Mutants of a minibinder against a TPR-like protein

The target is a TPR-like protein from Agaricomycetes.

Target sequence: MATDPTSDISRKISEAKQRKETGDQAFKAGNVKAALLSYHQAVFFLVGLDRAAVTSIGAPQLDPAEQKEKAEIDDTISKIYSNMSACHIKQGNWQRAIETADKALAKNAKNYKARFRKGKALGEQGFFEKAEKILEQLKSESADDTAAVDVELSRLRAIDSAREKASKQKMKGFLRK

Starting binder sequence: SMAEALEEHLEILTDDLGNEADPEGHALAQAVLDELRRQMREGNVDIPRILRKIAAILARLPV

The two are predicted to dock like this:
Amino acid sequence: MATDPTSDISRKISEAKQRKETGDQAFKAGNVKAALLSYHQAVFFLVGLDRAAVTSIGAPQLDPAEQKEKAEIDDTISKIYSNMSACHIKQGNWQRAIETADKALAKNAKNYKARFRKGKALGEQGFFEKAEKILEQLKSESADDTAAVDVELSRLRAIDSAREKASKQKMKGFLRK
Amino acid sequence: SMAEALEEHLEILTDDLGNEADPEGHALAQAVLDELRRQMREGNVDIPRILRKIAAILARLPV
């Protein structure tokens, strides 16, 4: 019996999810480096499928089975990049966290974890206005995230206020003779 | 395109290997990225070969 192309796609999705799960376990164990590498392995199982699942040249419509496969591939890639963003936050790599969160959002604009992580990383870089805008928009779109957003906004505002106070104390010290 | 998507993901991997203590893995990934970019300029990208090279880089990492 000839190999079913749908079976190959399903197998690669399953392998990617297995590598993602391995990464998740490494992340929980505190091994962020191992988690990132497992997430990379997972992404590369899916890269070819990402574009192959889109059969249209000028025809955006897919049959129901193709729509389901594309949605599952996109959702899986989005979750992997969102988890990579969490790894980068843990390592203090704020720019990389933003970039991977953006990759996740490109695959699923409603990946609220990715949006939260982008807002957090922007705040850590000192871009408080941008961070607040993204986090307020997340709160308006996801009632379930309101408590987490409010806690993070309070934290970022405290950091911003502390920076402003330190800057004023430096100016006073500079002016003293 | 699939080559552009592959380039984007490979750029992320190359940066991550550069941030880890794996200068050999970083150099290998940069070489594959350079090869992919050359193939893209020439208009003839061998996606399966690029993917095999990426898999080899990732397989050399400790379990």

All structures and binding outcomes here are computed predictions, not measurements.

The first mutant changes binder leucine 58 to lysine. In the starting design, the initial baseline, this helix 3 residue rests against target His40, Gln41 and Phe44. Under this mutation, predicted affinity goes down. The mutant has no reliable pose, but burying a charge in place of a nonpolar side chain is a likely cost.

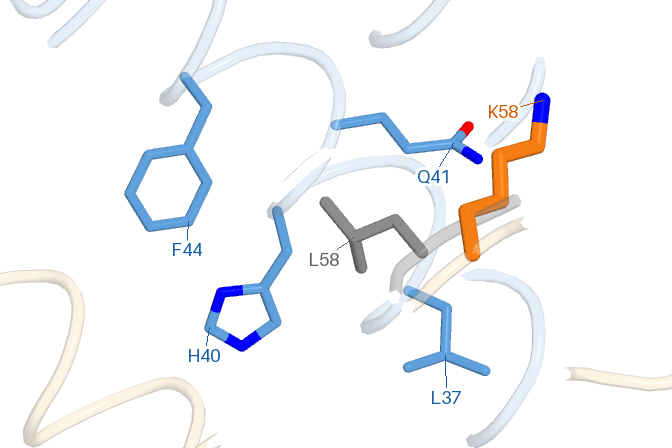
Leucine 58 to lysine, overlaid on the earlier pose, with the old side chain gray, the new one orange and target Leu37, His40, Gln41 and Phe44 blue. Here and below, any dashes link polar atoms that lie close in one sampled model; only those that persist from model to model count as bonds in the text.

Serine 1 to leucine alters the binder's N-terminus, which grazes target Arg51. Predicted binding is about level with the baseline. Leu1 makes no lasting contact, so its nonpolar surface probably goes unused.

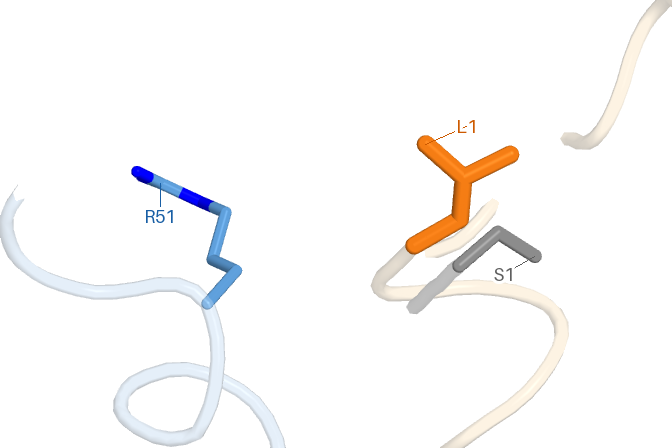
Serine 1 to leucine, with target Arg51.

Alanine 56 to valine affects a helix 3 position with no stable target contact. In silico, it should leave affinity essentially unaltered. Val56 also stays clear of the target, which likely explains the tolerance.

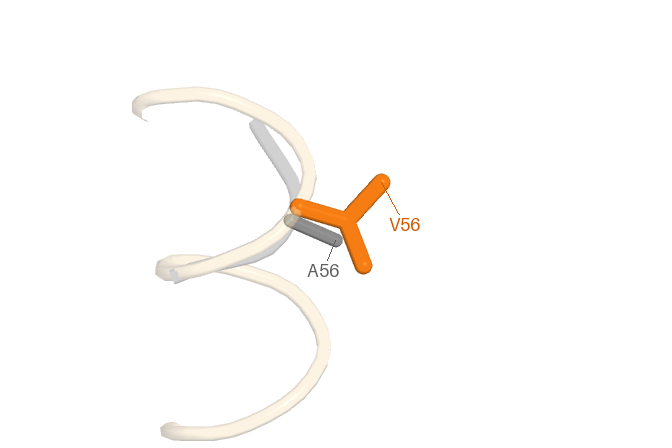
Alanine 56 to valine, with no target residue near enough to show.

The next mutant combines serine 1 to methionine with glutamate 8 to histidine. Ser1 brushes target Arg51, while Glu8, in helix 1, forms a salt bridge with target Lys103. The mutant is predicted to associate about as readily as the baseline. Met1 remains peripheral, and His8 hydrogen-bonds to Lys103, perhaps compensating for the lost charge pair.

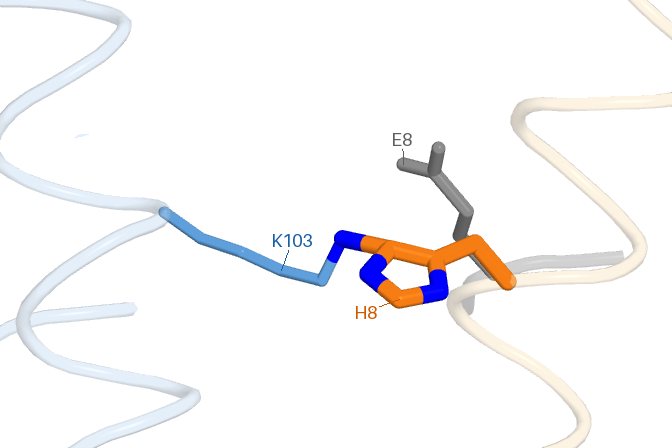
Glutamate 8 to histidine, with target Lys103.

Leucine 10 to valine shortens a helix 1 side chain that only just reaches target Phe44. Under this mutation, modelled affinity holds steady. Val10 settles against Phe44, and binder Ile12 gains a backbone hydrogen bond with target Arg96, but these additions bring no evident benefit.

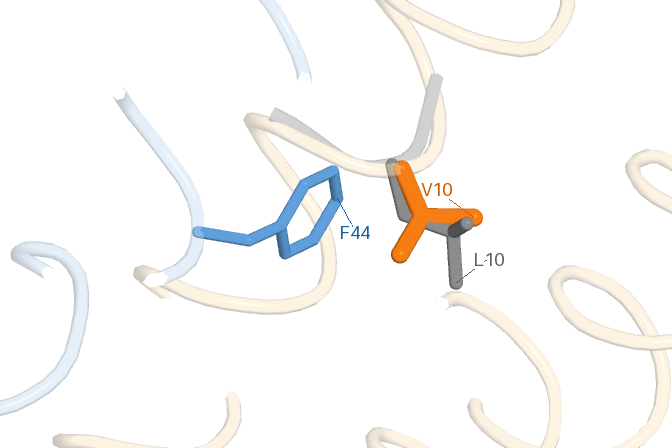
Leucine 10 to valine, with target Phe44.

Leucine 58 to methionine varies the residue lying against target His40, Gln41 and Phe44. Computed binding is flat relative to the baseline. Met58 exchanges Phe44 for target Leu37, suggesting that another sizeable nonpolar side chain can serve here.

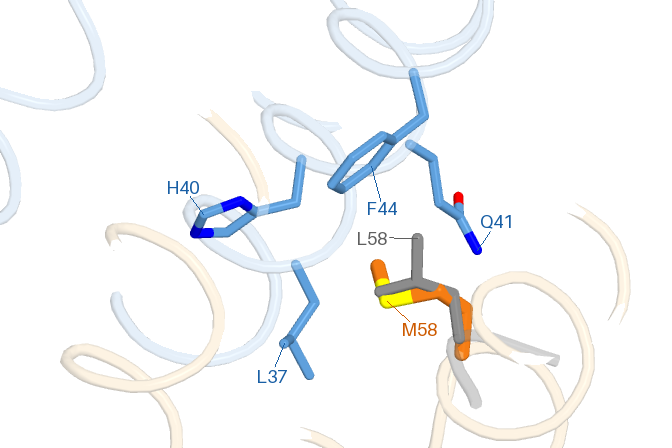
Leucine 58 to methionine, with target Leu37, His40, Gln41 and Phe44.

Glutamate 20 to glutamine neutralizes a binder loop residue that touches target Lys33 and hydrogen-bonds to target Gln91. In silico, this should raise affinity, and the mutant becomes the baseline. Gln20 keeps both interactions, so the charge appears dispensable, although the contacts do not explain the gain.

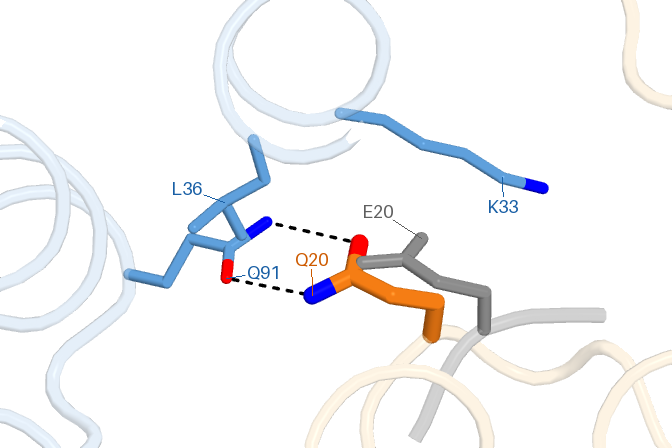
Glutamate 20 to glutamine, with target Lys33, Leu36 and Gln91.

Glutamate 8 to valine is paired with leucine 58 to valine. Glu8 forms a salt bridge with target Lys103, and Leu58 meets target His40 and Gln41. This mutant is expected to associate far less readily than the baseline. Val8 scarcely reaches Lys103, and Val58 retains only Gln41. Short reach and valine's modest helix propensity may both matter, and neither mutation can be blamed alone.

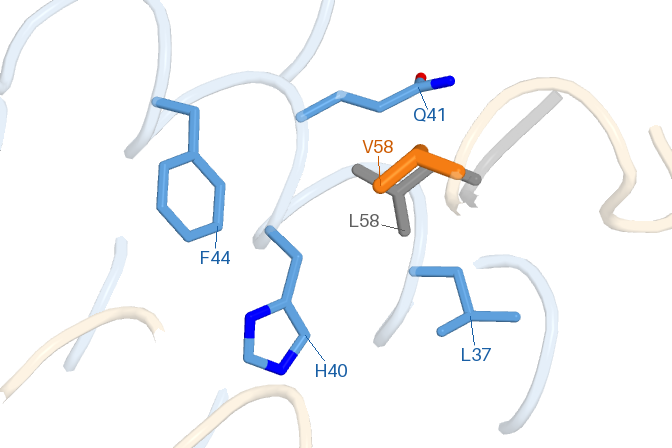
Leucine 58 to valine, with target Leu37, His40, Gln41 and Phe44.

Isoleucine 12 to glutamate replaces a helix 1 residue that contacts target His40, Tyr81 and Lys103 and has a backbone hydrogen bond with target Arg96. Under this mutation, predicted affinity rises, and the change is kept. Glu12 lies against Arg96 and forms a salt bridge with Lys103, so an acid seems to suit this basic patch. An apparent repulsion between binder Asp15 and target Glu99 also disappears.

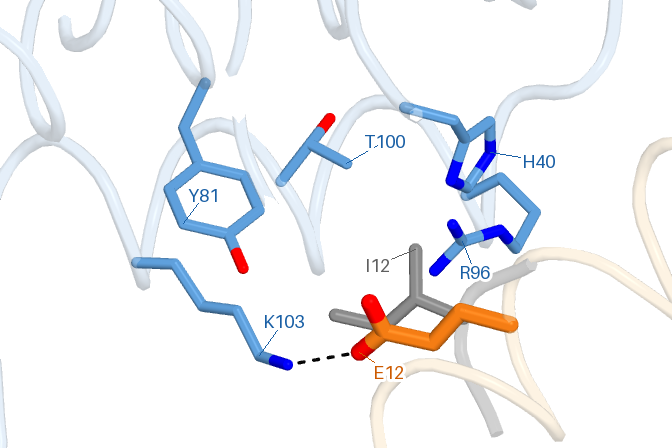
Isoleucine 12 to glutamate, with target His40, Tyr81, Arg96, Thr100 and Lys103.

Leucine 51 to lysine alters a helix 3 residue in marginal contact with target Phe44. Modelled binding is up on the baseline, and the mutation is carried forward. Lys51 rests on Phe44, presumably through its aliphatic stem, although its charge approaches target Lys12. Binder Glu8 gains a salt bridge with target Arg51, and binder His9 switches its hydrogen bonding from target Tyr81 to His40, while binder Leu6 and Leu13 leave Phe44. The benefit may come from this wider rearrangement.

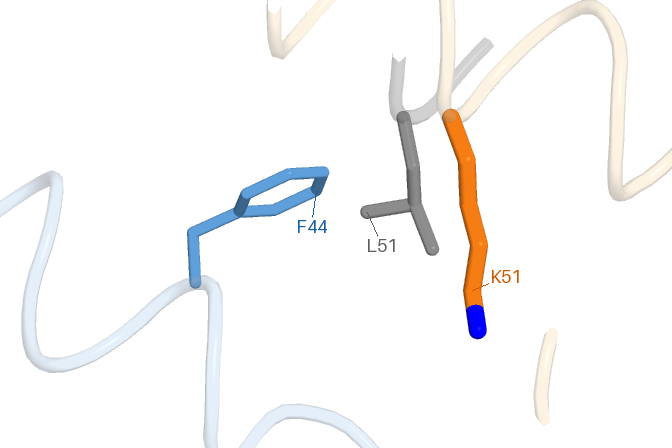
Leucine 51 to lysine, with target Phe44.

Asparagine 19 to aspartate adds a charge at the end of helix 1, where Asn19 lightly touches target Asn93 and Arg96. In silico, this should lower affinity sharply. Asp19 forms a salt bridge with Arg96, but binder Glu12 loses its packing against that arginine. The new pair may disturb a more useful arrangement.

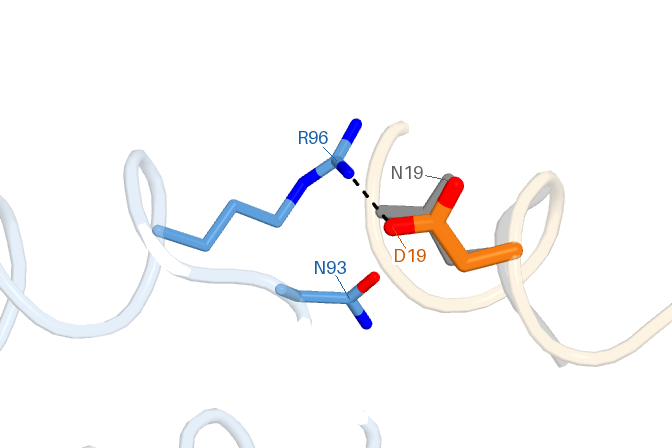
Asparagine 19 to aspartate, with target Asn93 and Arg96.

Alanine 5 to threonine and leucine 13 to threonine come together in helix 1, where Ala5 contacts target Arg51 and Leu13 contacts target His40. The mutant is predicted to associate much less readily than the baseline. Thr5 shifts to target Val47 and Thr13 hydrogen-bonds to His40, while binder Glu8 loses its bridge to Arg51 and binder His9 loses a hydrogen bond to His40. Two β-branched residues may also weaken the helix, but their effects are not separated.

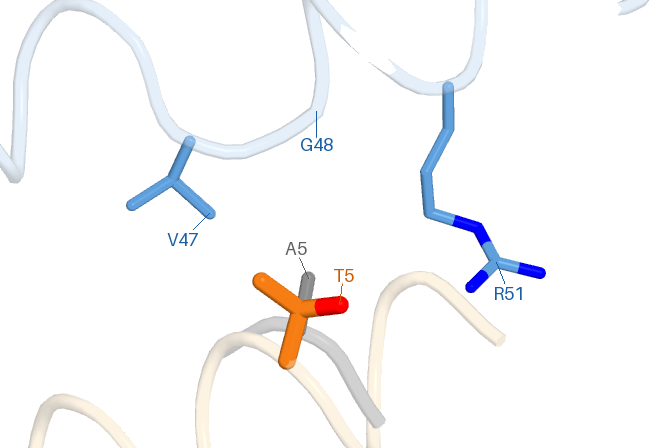
Alanine 5 to threonine, with target Val47, Gly48 and Arg51.

Asparagine 19 to glycine removes the side chain that skims target Asn93 and Arg96. Under this mutation, computed affinity falls steeply. Gly19 has no persistent contact, and hydrogen bonds from binder His9 to target His40 and from binder Gln20 to target Lys33 disappear. Together with the aspartate result, this suggests that asparagine helps shape or position the end of the helix.

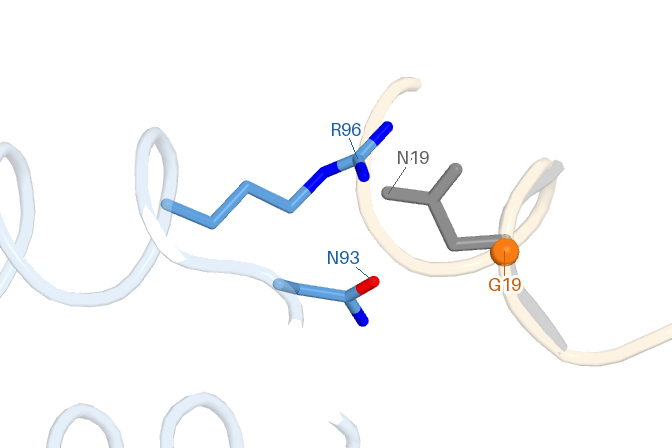
Asparagine 19 to glycine, with target Asn93 and Arg96.

Alanine 5 to tryptophan accompanies histidine 9 to phenylalanine. Ala5 sits against target Arg51, while His9 hydrogen-bonds to target His40 and contacts target Val43, Phe44 and Val47. Predicted binding is down relative to the baseline. Trp5 covers Val43 and Val47, and Phe9 meets His40, Val43 and Phe44 without histidine's hydrogen bonds. Binder Glu8 and Glu12 also lose polar links to target Arg51 and Tyr81, respectively. The pair's added bulk apparently does not repay these losses.

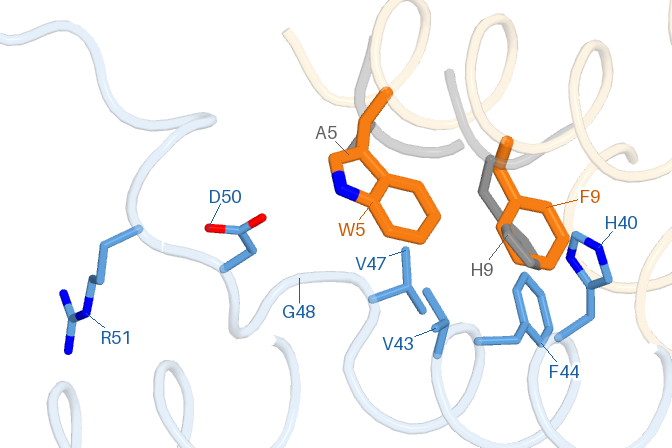
Histidine 9 to phenylalanine and alanine 5 to tryptophan, with target His40, Val43, Phe44, Val47, Gly48, Asp50 and Arg51.

Leucine 58 to phenylalanine enlarges a residue that contacts target His40, Gln41 and Phe44 and has a backbone hydrogen bond with Gln41. In silico, affinity should stay about the same. Phe58 covers the same three residues. Binder Leu6 and Leu10 gain contact with Phe44, binder His9 trades hydrogen bonds to His40 for one to target Tyr81, and binder Glu8 loses its bridge to target Arg51. These shifts may cancel.

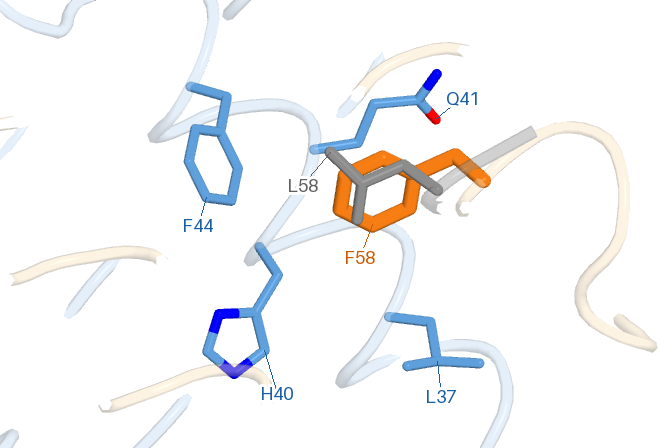
Leucine 58 to phenylalanine, with target Leu37, His40, Gln41 and Phe44.

Aspartate 15 to glutamine is combined with leucine 61 to proline. Asp15, in helix 1, has no consistent target contact in the baseline, and Leu61, in the C-terminal loop, touches target Leu37. The mutant is expected to associate more readily, and both mutations join the baseline. Gln15 lies along target Arg96, which gains a salt bridge with binder Glu12, while Pro61 lets go of the target. Better organization around Arg96 is a plausible cause, but neither mutation is tested alone.

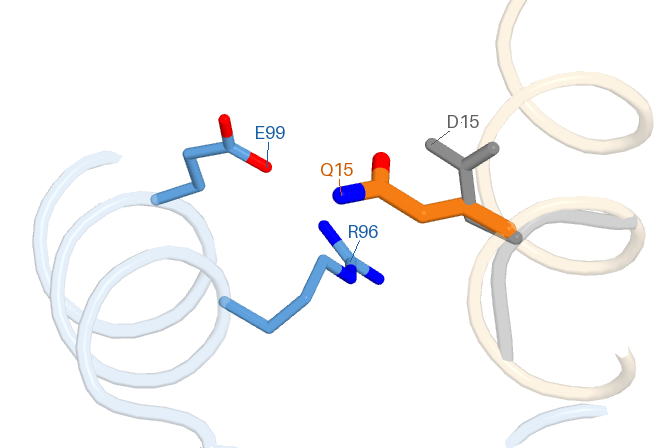
Aspartate 15 to glutamine, with target Arg96 and Glu99.

Methionine 2 to leucine changes a helix 1 residue that rests on target Gly48. Under this mutation, predicted affinity holds steady. Leu2 moves to neighbouring target Val47, apparently an even exchange.

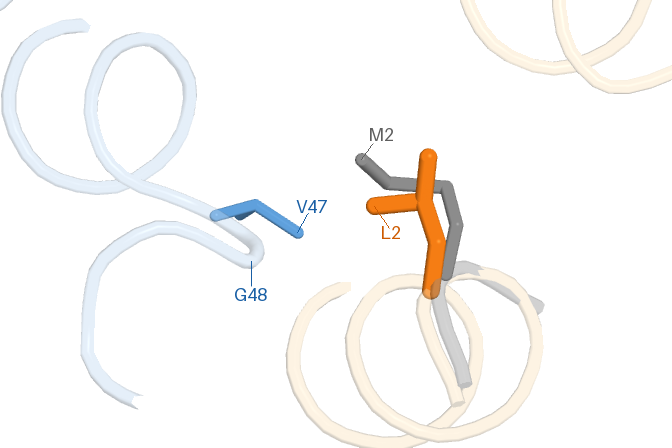
Methionine 2 to leucine, with target Val47 and Gly48.

The best design overall carries isoleucine 12 to glutamate, aspartate 15 to glutamine, glutamate 20 to glutamine, leucine 51 to lysine and leucine 61 to proline. Its interface is confidently modelled, and its predicted binding is far better than that of the starting design.

Final binder sequence: SMAEALEEHLEELTQDLGNQADPEGHALAQAVLDELRRQMREGNVDIPRIKRKIAAILARPPV

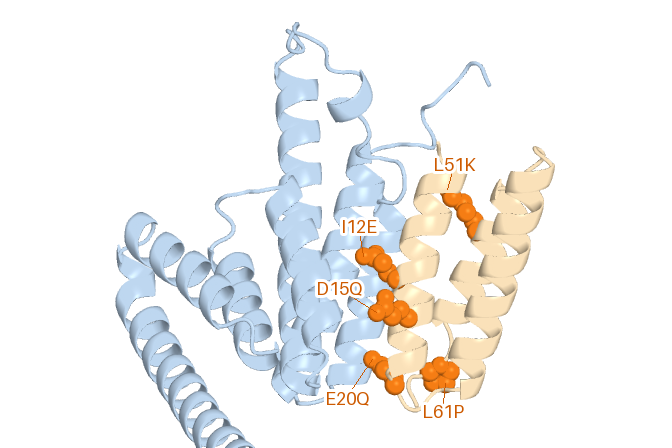
The final complex, with the target pale blue, the binder pale orange and side chains that differ from the start as orange spheres.

Against this target, the predictions favor a binder whose helix 1 presents acids to the basic residues: Glu8 to target Arg51 and Lys103, Glu12 to target Arg96 and Lys103, and Asp16 to Arg96, with further hydrogen bonds from Asp16 to target His40 and His88. Neutral amides occupy binder positions 15, 19 and 20 in the best design, and single mutations support that choice at 19 and 20. Binder His9 combines hydrogen bonding with packing and, with Leu13, holds target His40.

On helix 3, the predictions favor a sizeable nonpolar residue at position 58, whether leucine, methionine or phenylalanine, with Lys51, Ile54 and Ala55 gathered around target Phe44. Binder positions 1, 2, 10 and 56 tolerate the substitutions tried. The predictions disfavor lysine at 58, aspartate or glycine at 19, and three pairings: valines at 8 and 58, threonines at 5 and 13, and tryptophan at 5 with phenylalanine at 9.